# Antibody variants against an Actinomycetes carrier domain-containing protein

The target is a carrier domain-containing protein from Actinomycetes.

Target sequence: MDHDEALEKVKESILRVVPDADFTRLSPDEPLRETLDIDSMDFLGIVEVLIERTGLRIDEDDYPHLATLSSSADFLVTHGA

Starting antibody Fv, with heavy (HC) and light (LC) chains each numbered sequentially: VH: QVQLQESGPGLVKPSETLSLTCTVSGFSSTSSGAHWVRQAPGKGLEWLGVITSRGIKFYNTPFTSRLTISVDTSKNQFSLKLSSVTAADTAVYYCARLHHYRQSHWGQGTLVTVSS VL: EIVLTQSPDFQSVTPKEKVTITCRASQSVSRFLHWYQQKPDQSPKLLIKHASQSMSGIPSRFSGSGSGTDFTLTINSLEAEDAATYYCQQSNDLDLTFGQGTKLEIK

Predicted starting complex, target first:
Amino acid sequence: MDHDEALEKVKESILRVVPDADFTRLSPDEPLRETLDIDSMDFLGIVEVLIERTGLRIDEDDYPHLATLSSSADFLVTHGA
Amino acid sequence: QVQLQESGPGLVKPSETLSLTCTVSGFSSTSSGAHWVRQAPGKGLEWLGVITSRGIKFYNTPFTSRLTISVDTSKNQFSLKLSSVTAADTAVYYCARLHHYRQSHWGQGTLVTVSS
Amino acid sequence: EIVLTQSPDFQSVTPKEKVTITCRASQSVSRFLHWYQQKPDQSPKLLIKHASQSMSGIPSRFSGSGSGTDFTLTINSLEAEDAATYYCQQSNDLDLTFGQGTKLEIK
């Protein structure tokens, strides 16, 4: 998948868990969790949706790569088909 | 409305395995996971672990060798097993949906007594 | 592990008085600190999430404040029904932790 497609999958996955998330004011390099009020439990939910949508294996060691919209999309592009 | 209900034996012998089931309604175990929390009589709350809807598990560090949390999505049930129990494991056990979206929901809890 | 230390452990209070309960974290939890009320023989009830966001249906006399390591739950005009044990809980780190609890009794 390309980067734009990956970015949309990331945003859709976040919206599944945090339905009122607002991406219009979020820079792609800003920290997702602090900016969108996503705690550790919401984050686990988002990872679960990402695994469901992509089929990727995402382990705890991968979580630092999911800190921003941009890094999350890069992770999907690098590890996805 | 979201509901969680714990069930299992109220008495477990030392050295045996404590087994509990959490039956959920108002949400699907395929869309949300569950947490387990316990409270010894007269004491505070202690988080045990979480299982996600896809079966990813995180256990509180002291329990990693004794605790197993699982989900049966066909029955909409979460389960907990705690092995090698002692009197220190006597507690009310809760299953809960914590901090998902806007609300937290707790079961009513079930007392498990570890005694000979 | 993030340790949450509440103060006081116990307080006997008169109705209509202001009550303040503090929670100190051993390291920053940002604003991911939550307050629960637990009455005898009941499961915990979430009052305040994310330090200061009141849950639906919670009386306005309950408020929360703080960020980082120092947090406060305030009851501005205590009512008899507020006699309970109060817990703070952090969700910044996955090994979720609770404070030891603060028991409020009515004089």
């Amino acid at each position: 998948m390309d980067h734009d497609e990956a970015l949309e999958k990331v945003k859709e996955s976040i919206l599944r868990v945090v339905p009122d998330a607002d991406f219009t004011r979020l820079s792609p390099d800003e920290p997702l969790r602090e900016t969108l009020d996503i705690d550790s439990m919401d984050f686990l939910g988002i990872v679960e949706v990402l695994i469901e949508r992509t089929g990727l294996r995402i382990d705890e060691d991968d979580y630092p790569h999911l800190a921003t919209l941009s890094s999350s999309a890069d992770f999907l592009v690098t590890h996805g088909a | 409305q979201v509901q969680l209900q714990e069930s299992g034996p109220g008495l477990v012998k030392p050295s045996e395995t404590l087994s509990l089931t959490c039956t959920v309604s108002g949400f699907s175990s395929t869309s949300s996971g569950a947490h387990w929390v316990r409270q010894a009589p007269g004491k505070g709350l202690e988080w045990l672990g979480v299982i996600t809807s896809r079966g990813i598990k995180f256990y509180n560090t002291p329990f990693t060798s004794r605790l197993t949390i699982s989900v049966d999505t066909s029955k909409n049930q979460f389960s907990l097993k705690l092995s090698s129990v002692t009197a220190a494991d006597t507690a009310v056990y809760y299953c809960a949906r914590l901090h998902h979206y806007r609300q937290s929901h707790w079961g009513q809890g079930t007392l498990v007594t570890v005694s000979s | 592990e993030i340790v949450l230390t509440q103060s006081p452990d116990f307080q006997s209070v008169t109705p209509k008085e202001k009550v303040t309960i503090t929670c100190r974290a051993s390291q920053s939890v940002s604003r991911f600190l939550h307050w629960y009320q637990q009455k005898p023989d009941q499961s915990p009830k979430l009052l305040i999430k994310h330090a200061s966001q009141s849950m639906s249906g919670i009386p306005s006399r309950f408020s929360g404040s703080g960020s980082g390591t120092d947090f406060t739950l305030t009851i501005n005009s205590l009512e008899a029904e507020d006699a309970a044990t109060y817990y703070c809980q952090q969700s910044n780190d996955l090994d979720l932790t609770f404070g030891q609890g603060t028991k409020l009794e009515i004089k």

All structures and binding changes described here are computational predictions, not measurements.

## LC R31F

True or false: does LC R31F strengthen binding? False; predicted binding gets weaker.

In the parent sequence, LC Arg31 in CDR-L1 forms a salt bridge with target Asp37 and a hydrogen bond to the backbone of target Glu34. Phenylalanine's side chain can do neither, which probably makes it a poor partner for this acidic patch, though the design's binding geometry is too uncertain to confirm that. Arginine stays.

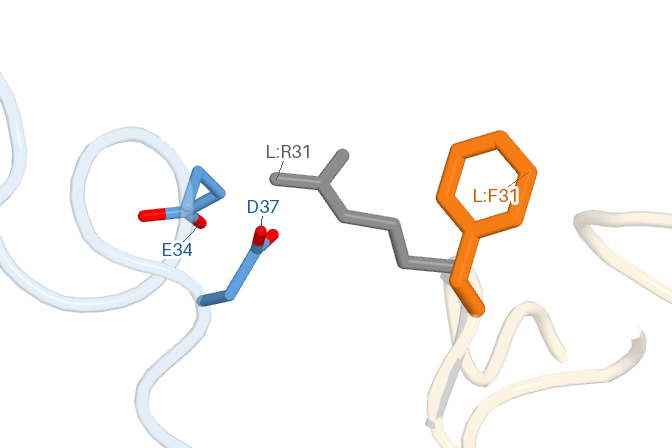
LC R31F beside target Glu34 and Asp37, with the old side chain in gray, the new one in orange and target residues in blue. In every panel, a dashed line is a polar contact in that particular model; a bond that most other predictions lack is treated as absent in the text.

## HC T52K

Does HC T52K damage binding? It does; modelled binding suffers.

HC Thr52 in CDR-H2 hydrogen-bonds to Glu48 on a target helix. Lysine offers a complementary charge, but may be too long for a spot where threonine already reaches its partner. The design cannot be placed reliably on the target, and the replacement is dropped.

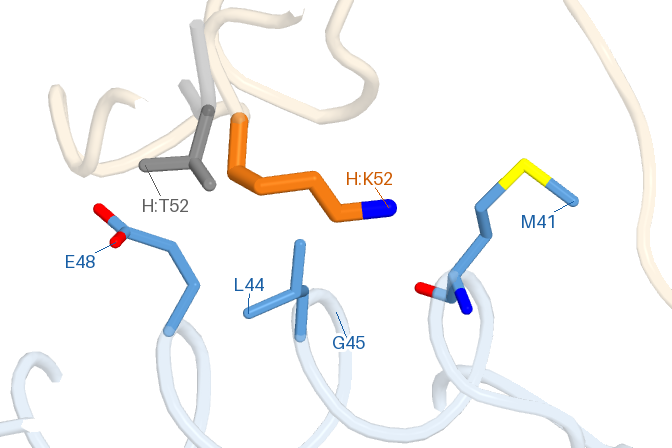
HC T52K laid onto the parent's pose, near target Met41, Leu44, Gly45 and Glu48.

## HC Y101G

Is HC Y101G a gain-of-affinity replacement? Yes, predicted affinity improves.

HC Tyr101 in CDR-H3 rests against target Val17, Val18 and Pro19, whereas glycine makes no lasting contact. Elsewhere, HC Thr52 now meets target Leu44, and the backbones of LC Asn92 and LC Asp93 hydrogen-bond to target Arg33 and Ser40, respectively, although HC Leu98 eases off target Met41. Removing the ring may let the rest of the antibody settle better. This design becomes the parent sequence.

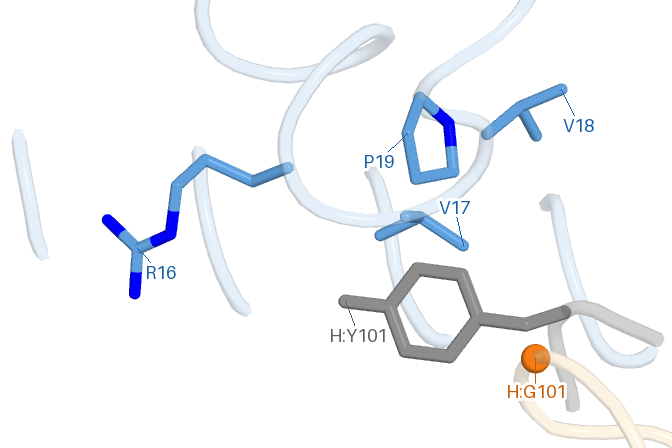
HC Y101G with target Arg16, Val17, Val18 and Pro19.

## HC R54Y + HC L98E

Does HC R54Y + HC L98E leave binding unchanged? No, computed binding goes down.

HC Arg54 in CDR-H2 lies against target Glu48 and Ile51, and its backbone hydrogen-bonds to that glutamate. Tyrosine still touches target Glu48 but bonds to target Glu52 instead. In CDR-H3, HC Glu98 presses against target Met41, which leucine only grazed. New hydrogen bonds form elsewhere, while HC His35 loses target Met41.

Both replacements make the antibody more negative against an acidic surface, a plausible cost, but their effects cannot be separated. Neither is kept.

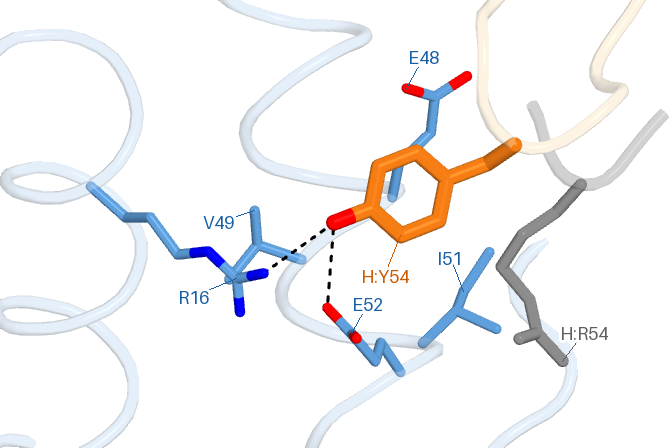
HC R54Y with target Arg16, Glu48, Val49, Ile51 and Glu52.

## HC I56V

Is it true that HC I56V strengthens binding? No; binding is predicted to weaken.

HC Ile56 in CDR-H2 brushes target Val47, Glu48, Ile51 and Tyr63. With valine, one carbon smaller, the antibody shifts and this position only skims target Glu60 and Tyr63. HC Thr52 loses its hydrogen bond to target Glu48, LC Asn92 loses its bond to target Arg33, and HC Phe58 leaves target Tyr63. The cost seems to come from this wider movement, and the parent sequence is unchanged.

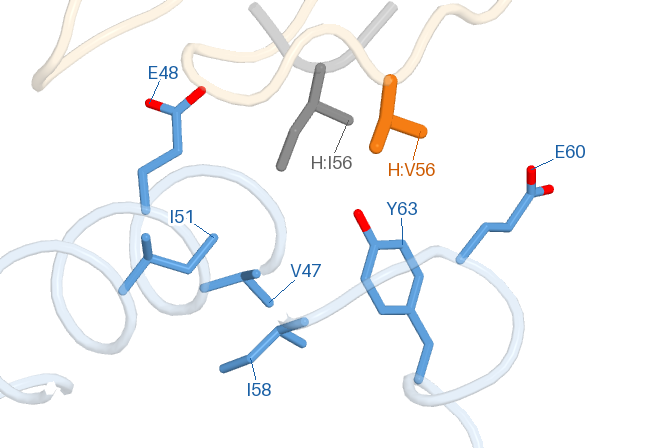
HC I56V with target Val47, Glu48, Ile51, Ile58, Glu60 and Tyr63.

## HC G101D + LC F32Y

Does HC G101D + LC F32Y harm binding? It does; predicted binding suffers badly.

HC Gly101 has no stable partner, while LC Phe32 in CDR-L1 lies along the target loop of Asp37, Ile38 and Asp39. Aspartate may bring charge repulsion to CDR-H3, and tyrosine's hydroxyl may crowd the target loop. With no dependable structure for the pair, either or both could be responsible. Both are discarded.

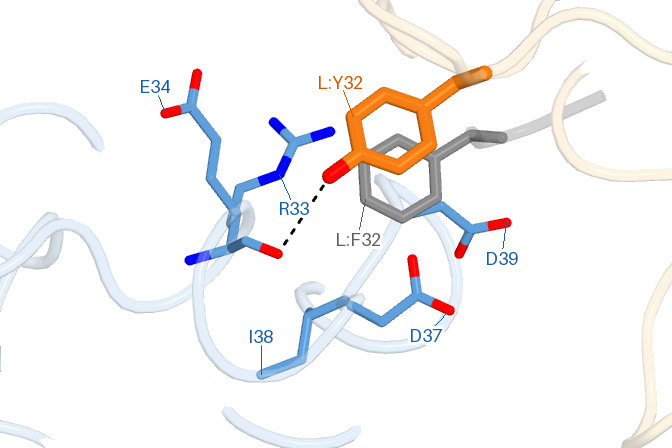
LC F32Y with target Arg33, Glu34, Asp37, Ile38 and Asp39.

## HC T52I

Does HC T52I bring a gain in affinity? No, it reduces modelled affinity.

HC Thr52 touches target Leu44 and Glu48 and hydrogen-bonds to the latter. Isoleucine keeps both neighbors and adds target Val47, but has no hydroxyl for the bond. The backbone of HC Gly33 bonds to target Glu48 instead, while other antibody contacts with target Arg33, Asp39 and Met41 lapse. Since lysine also fares worse, this position appears to prefer a small polar side chain. Threonine stays.

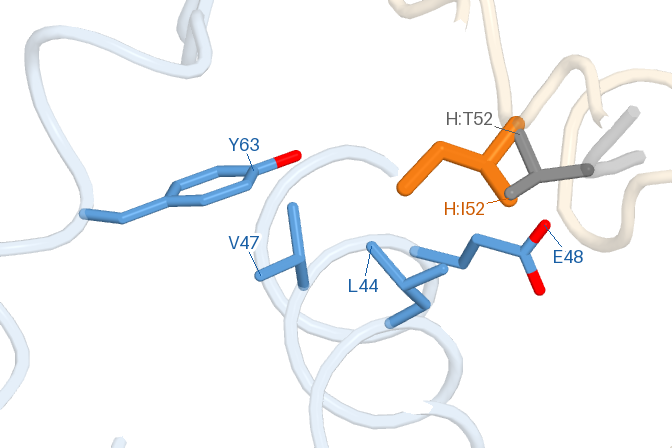
HC T52I with target Leu44, Val47, Glu48 and Tyr63.

## HC F58K

Is binding unchanged by HC F58K? No, predicted binding goes up.

HC Phe58 in CDR-H2 sits against target Leu44, Glu60 and Tyr63, and lysine holds none of them steadily. Nearby, however, HC Arg54 gains a salt bridge with target Glu52, and HC Ile56 closes on target Glu48. A flexible positive side chain may suit this acidic neighborhood better than a ring, although lysine's own contacts do not explain the gain. HC F58K joins HC Y101G in the parent sequence.

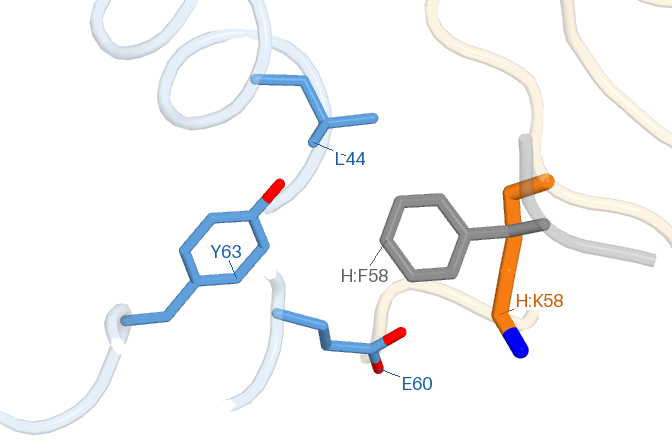
HC F58K with target Leu44, Glu60 and Tyr63.

## LC L94G

True or false: does LC L94G tighten binding? False; computed binding gets much weaker.

LC Leu94 in CDR-L3 nestles among target Ser40, Leu44, Glu60 and Tyr63. Glycine retains only a faint contact with target Ser40. The antibody also shifts, breaking the hydrogen bonds from HC Thr52 and HC Arg54 to target Glu48. Leucine's nonpolar bulk therefore seems to help position both chains, and it is retained.

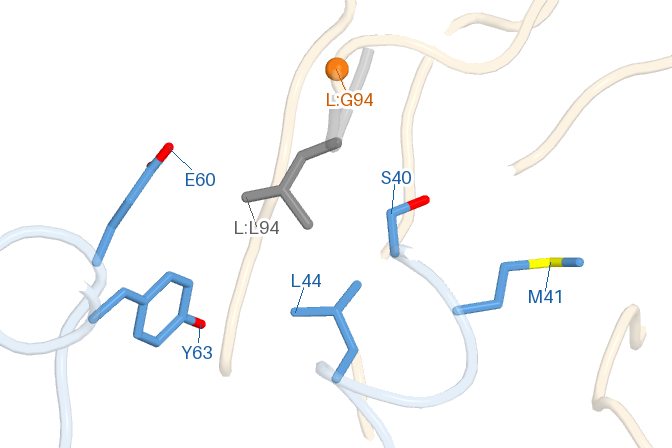
LC L94G with target Ser40, Met41, Leu44, Glu60 and Tyr63.

## LC L94K

Does LC L94K damage binding? It does; predicted binding falls sharply.

Lysine is long enough to reach the patch that LC Leu94 covers, yet it finds no consistent contact, even with target Glu60 nearby. Burying a charge beside target Leu44 and Tyr63 is probably costly, suggesting that size alone is not enough here. The parent sequence keeps leucine.

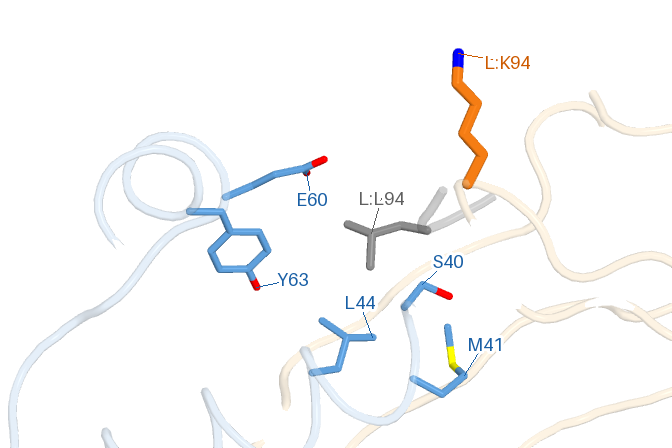
LC L94K with target Ser40, Met41, Leu44, Glu60 and Tyr63.

## LC S91Y

Is LC S91Y a gain-of-affinity replacement? No, it greatly reduces expected affinity.

LC Ser91 in CDR-L3 hydrogen-bonds to target Asp39 and, through its backbone, to target Ser40, where a loop gives way to a helix. The two backbones come so close that a tyrosine ring probably cannot fit, though no trustworthy structure emerges to show it. Serine stays.

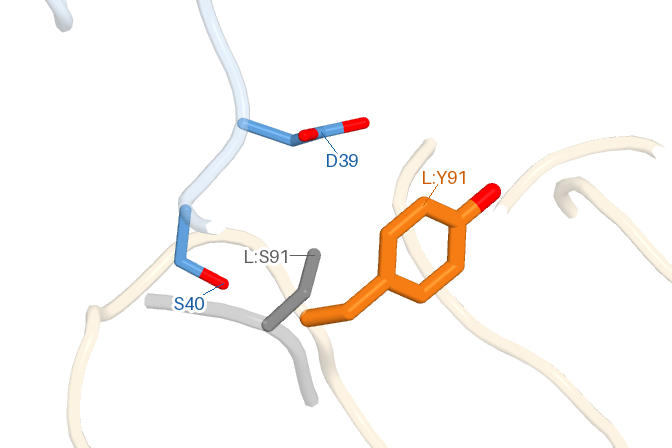
LC S91Y with target Asp39 and Ser40.

## HC H100Y + LC D93Y

Does HC H100Y + LC D93Y leave binding as it is? No, modelled binding goes down.

HC His100 in CDR-H3 lightly touches target Val17 and Asp42, and its replacement just grazes target Asp39. In CDR-L3, the backbone hydrogen bond from LC Asp93 to target Ser40 gives way to a marginal contact. Neither ring finds much to hold, and the lost bond may matter, but neither replacement is tested alone. Both are dropped.

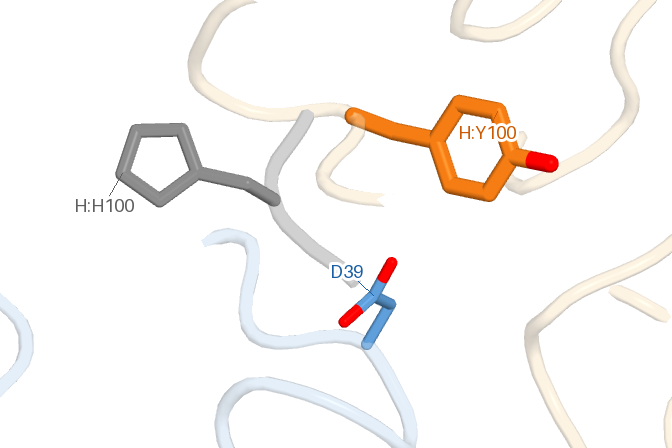
HC H100Y near target Asp39, with the parent antibody laid onto the new pose.

## LC R31N + LC N92D

Is it true that LC R31N + LC N92D strengthens binding? No; predicted binding is essentially unchanged.

LC Asn31 gives up arginine's salt bridge with target Asp37 and scarcely reaches that residue. In CDR-L3, LC Asp92 keeps asparagine's backbone hydrogen bond to target Arg33 and adds a salt bridge with it. HC His100 also gains a hydrogen bond to target Asp39. The gains plausibly offset the loss, and the parent sequence stands.

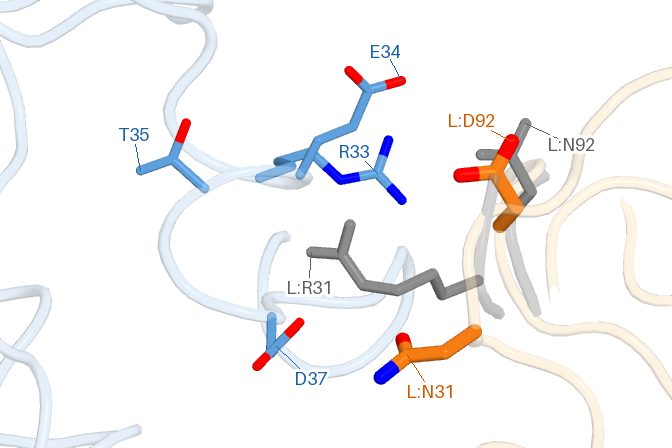
LC R31N + LC N92D with target Arg33, Glu34, Thr35 and Asp37.

## HC I56V + LC L96Q

Does HC I56V + LC L96Q harm binding? It doesn't; predicted binding improves greatly.

HC Ile56 contacts target Val47 and Glu48, and valine keeps both while adding target Leu44. In CDR-L3, LC Leu96 leans on target Met41, whereas glutamine, with its polar amide, hydrogen-bonds to target Ser40. CDR-H2 also engages further: the backbones of HC Lys57 and HC Tyr59 bond to target Tyr63 and Glu60, respectively, and HC Lys58 settles against target Tyr63. These gains apparently outweigh losses that include the salt bridge from HC Arg54 to target Glu52.

HC I56V alone fares worse in the earlier parent, so the benefit could come from LC Gln96, from the pairing, or from valine behaving differently beside HC Lys58. Both replacements enter the parent sequence.

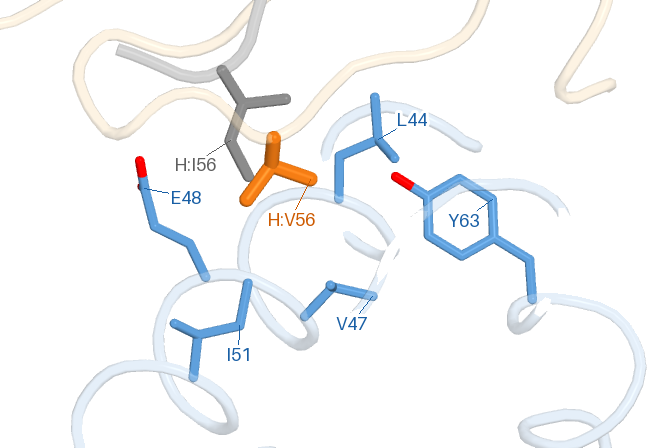
HC I56V with target Leu44, Val47, Glu48, Ile51 and Tyr63.

## LC L94Q

Does LC L94Q raise affinity? No, computed affinity drops steeply.

LC Leu94 now sits among target Arg33, Ser40, Phe43 and Tyr63. Glutamine keeps only target Ser40 and Phe43, and HC Lys58 also loses target Tyr63. Glutamine is close to leucine in size, so together with glycine and lysine it points to a need for nonpolar bulk. Leucine stays.

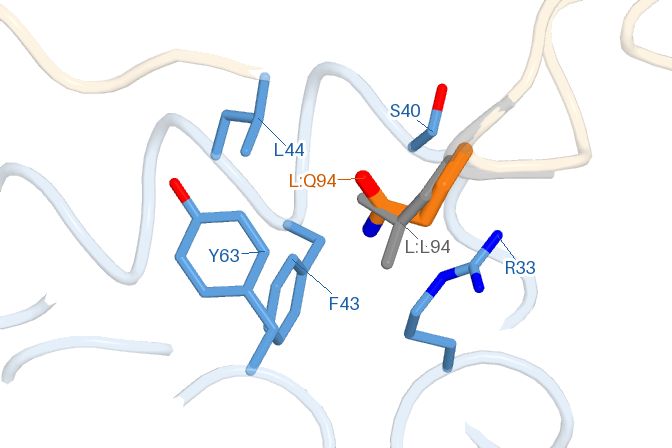
LC L94Q with target Arg33, Ser40, Phe43, Leu44 and Tyr63.

## HC I56V + HC F58K + HC Y101G + LC L96Q

The best design of the series carries these four replacements. It is predicted to bind far better than the starting antibody, and its interface is modelled with confidence.

Final sequence: VH: QVQLQESGPGLVKPSETLSLTCTVSGFSSTSSGAHWVRQAPGKGLEWLGVITSRGVKKYNTPFTSRLTISVDTSKNQFSLKLSSVTAADTAVYYCARLHHGRQSHWGQGTLVTVSS VL: EIVLTQSPDFQSVTPKEKVTITCRASQSVSRFLHWYQQKPDQSPKLLIKHASQSMSGIPSRFSGSGSGTDFTLTINSLEAEDAATYYCQQSNDLDQTFGQGTKLEIK

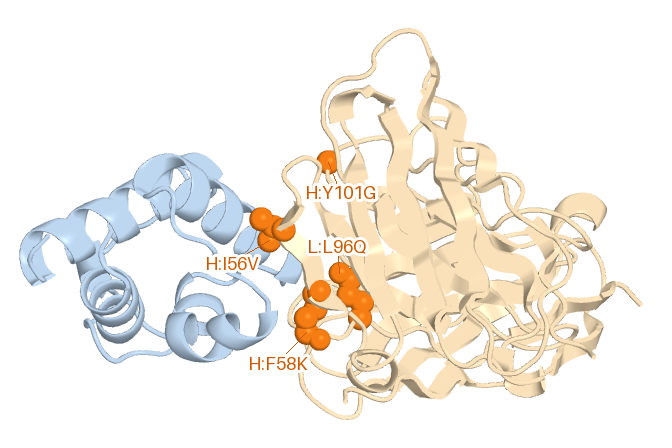
The whole final complex, with the target in pale blue, the antibody in pale orange and side chains that differ from the start as orange spheres.

## What this target wants from a binder

The predictions favor a light chain fitted closely around target Asp39 and Ser40. That means a small hydrogen-bonding side chain at LC 91 and nonpolar leucine at LC 94, against target Phe43 and Tyr63. LC Phe32 covers the adjoining target loop, and LC Arg31 pairs with target Asp37, although asparagine is tolerated at LC 31 when LC Asp92 accompanies it.

On the heavy chain, they favor CDR-H2 lying along target Leu44, Val47 and Glu48, with the small polar HC Thr52 and the backbone of HC Arg54 holding the glutamate. Lysine is preferred to phenylalanine at HC 58 and forms a salt bridge with target Glu60 in the final model, while HC His35 and HC Val50 cover target Met41. Compact HC Val56 and polar LC Gln96 are supported as a pair, and glycine is preferred to tyrosine at HC 101.

The predictions argue against the aromatic replacements at LC 31 and LC 91, lysine or isoleucine at HC 52, and glycine, lysine or glutamine at LC 94. They also caution against adding positive charge simply because the target is acidic: lysine helps at HC 58, but hurts where a short hydrogen bond donor or a nonpolar side chain already fits.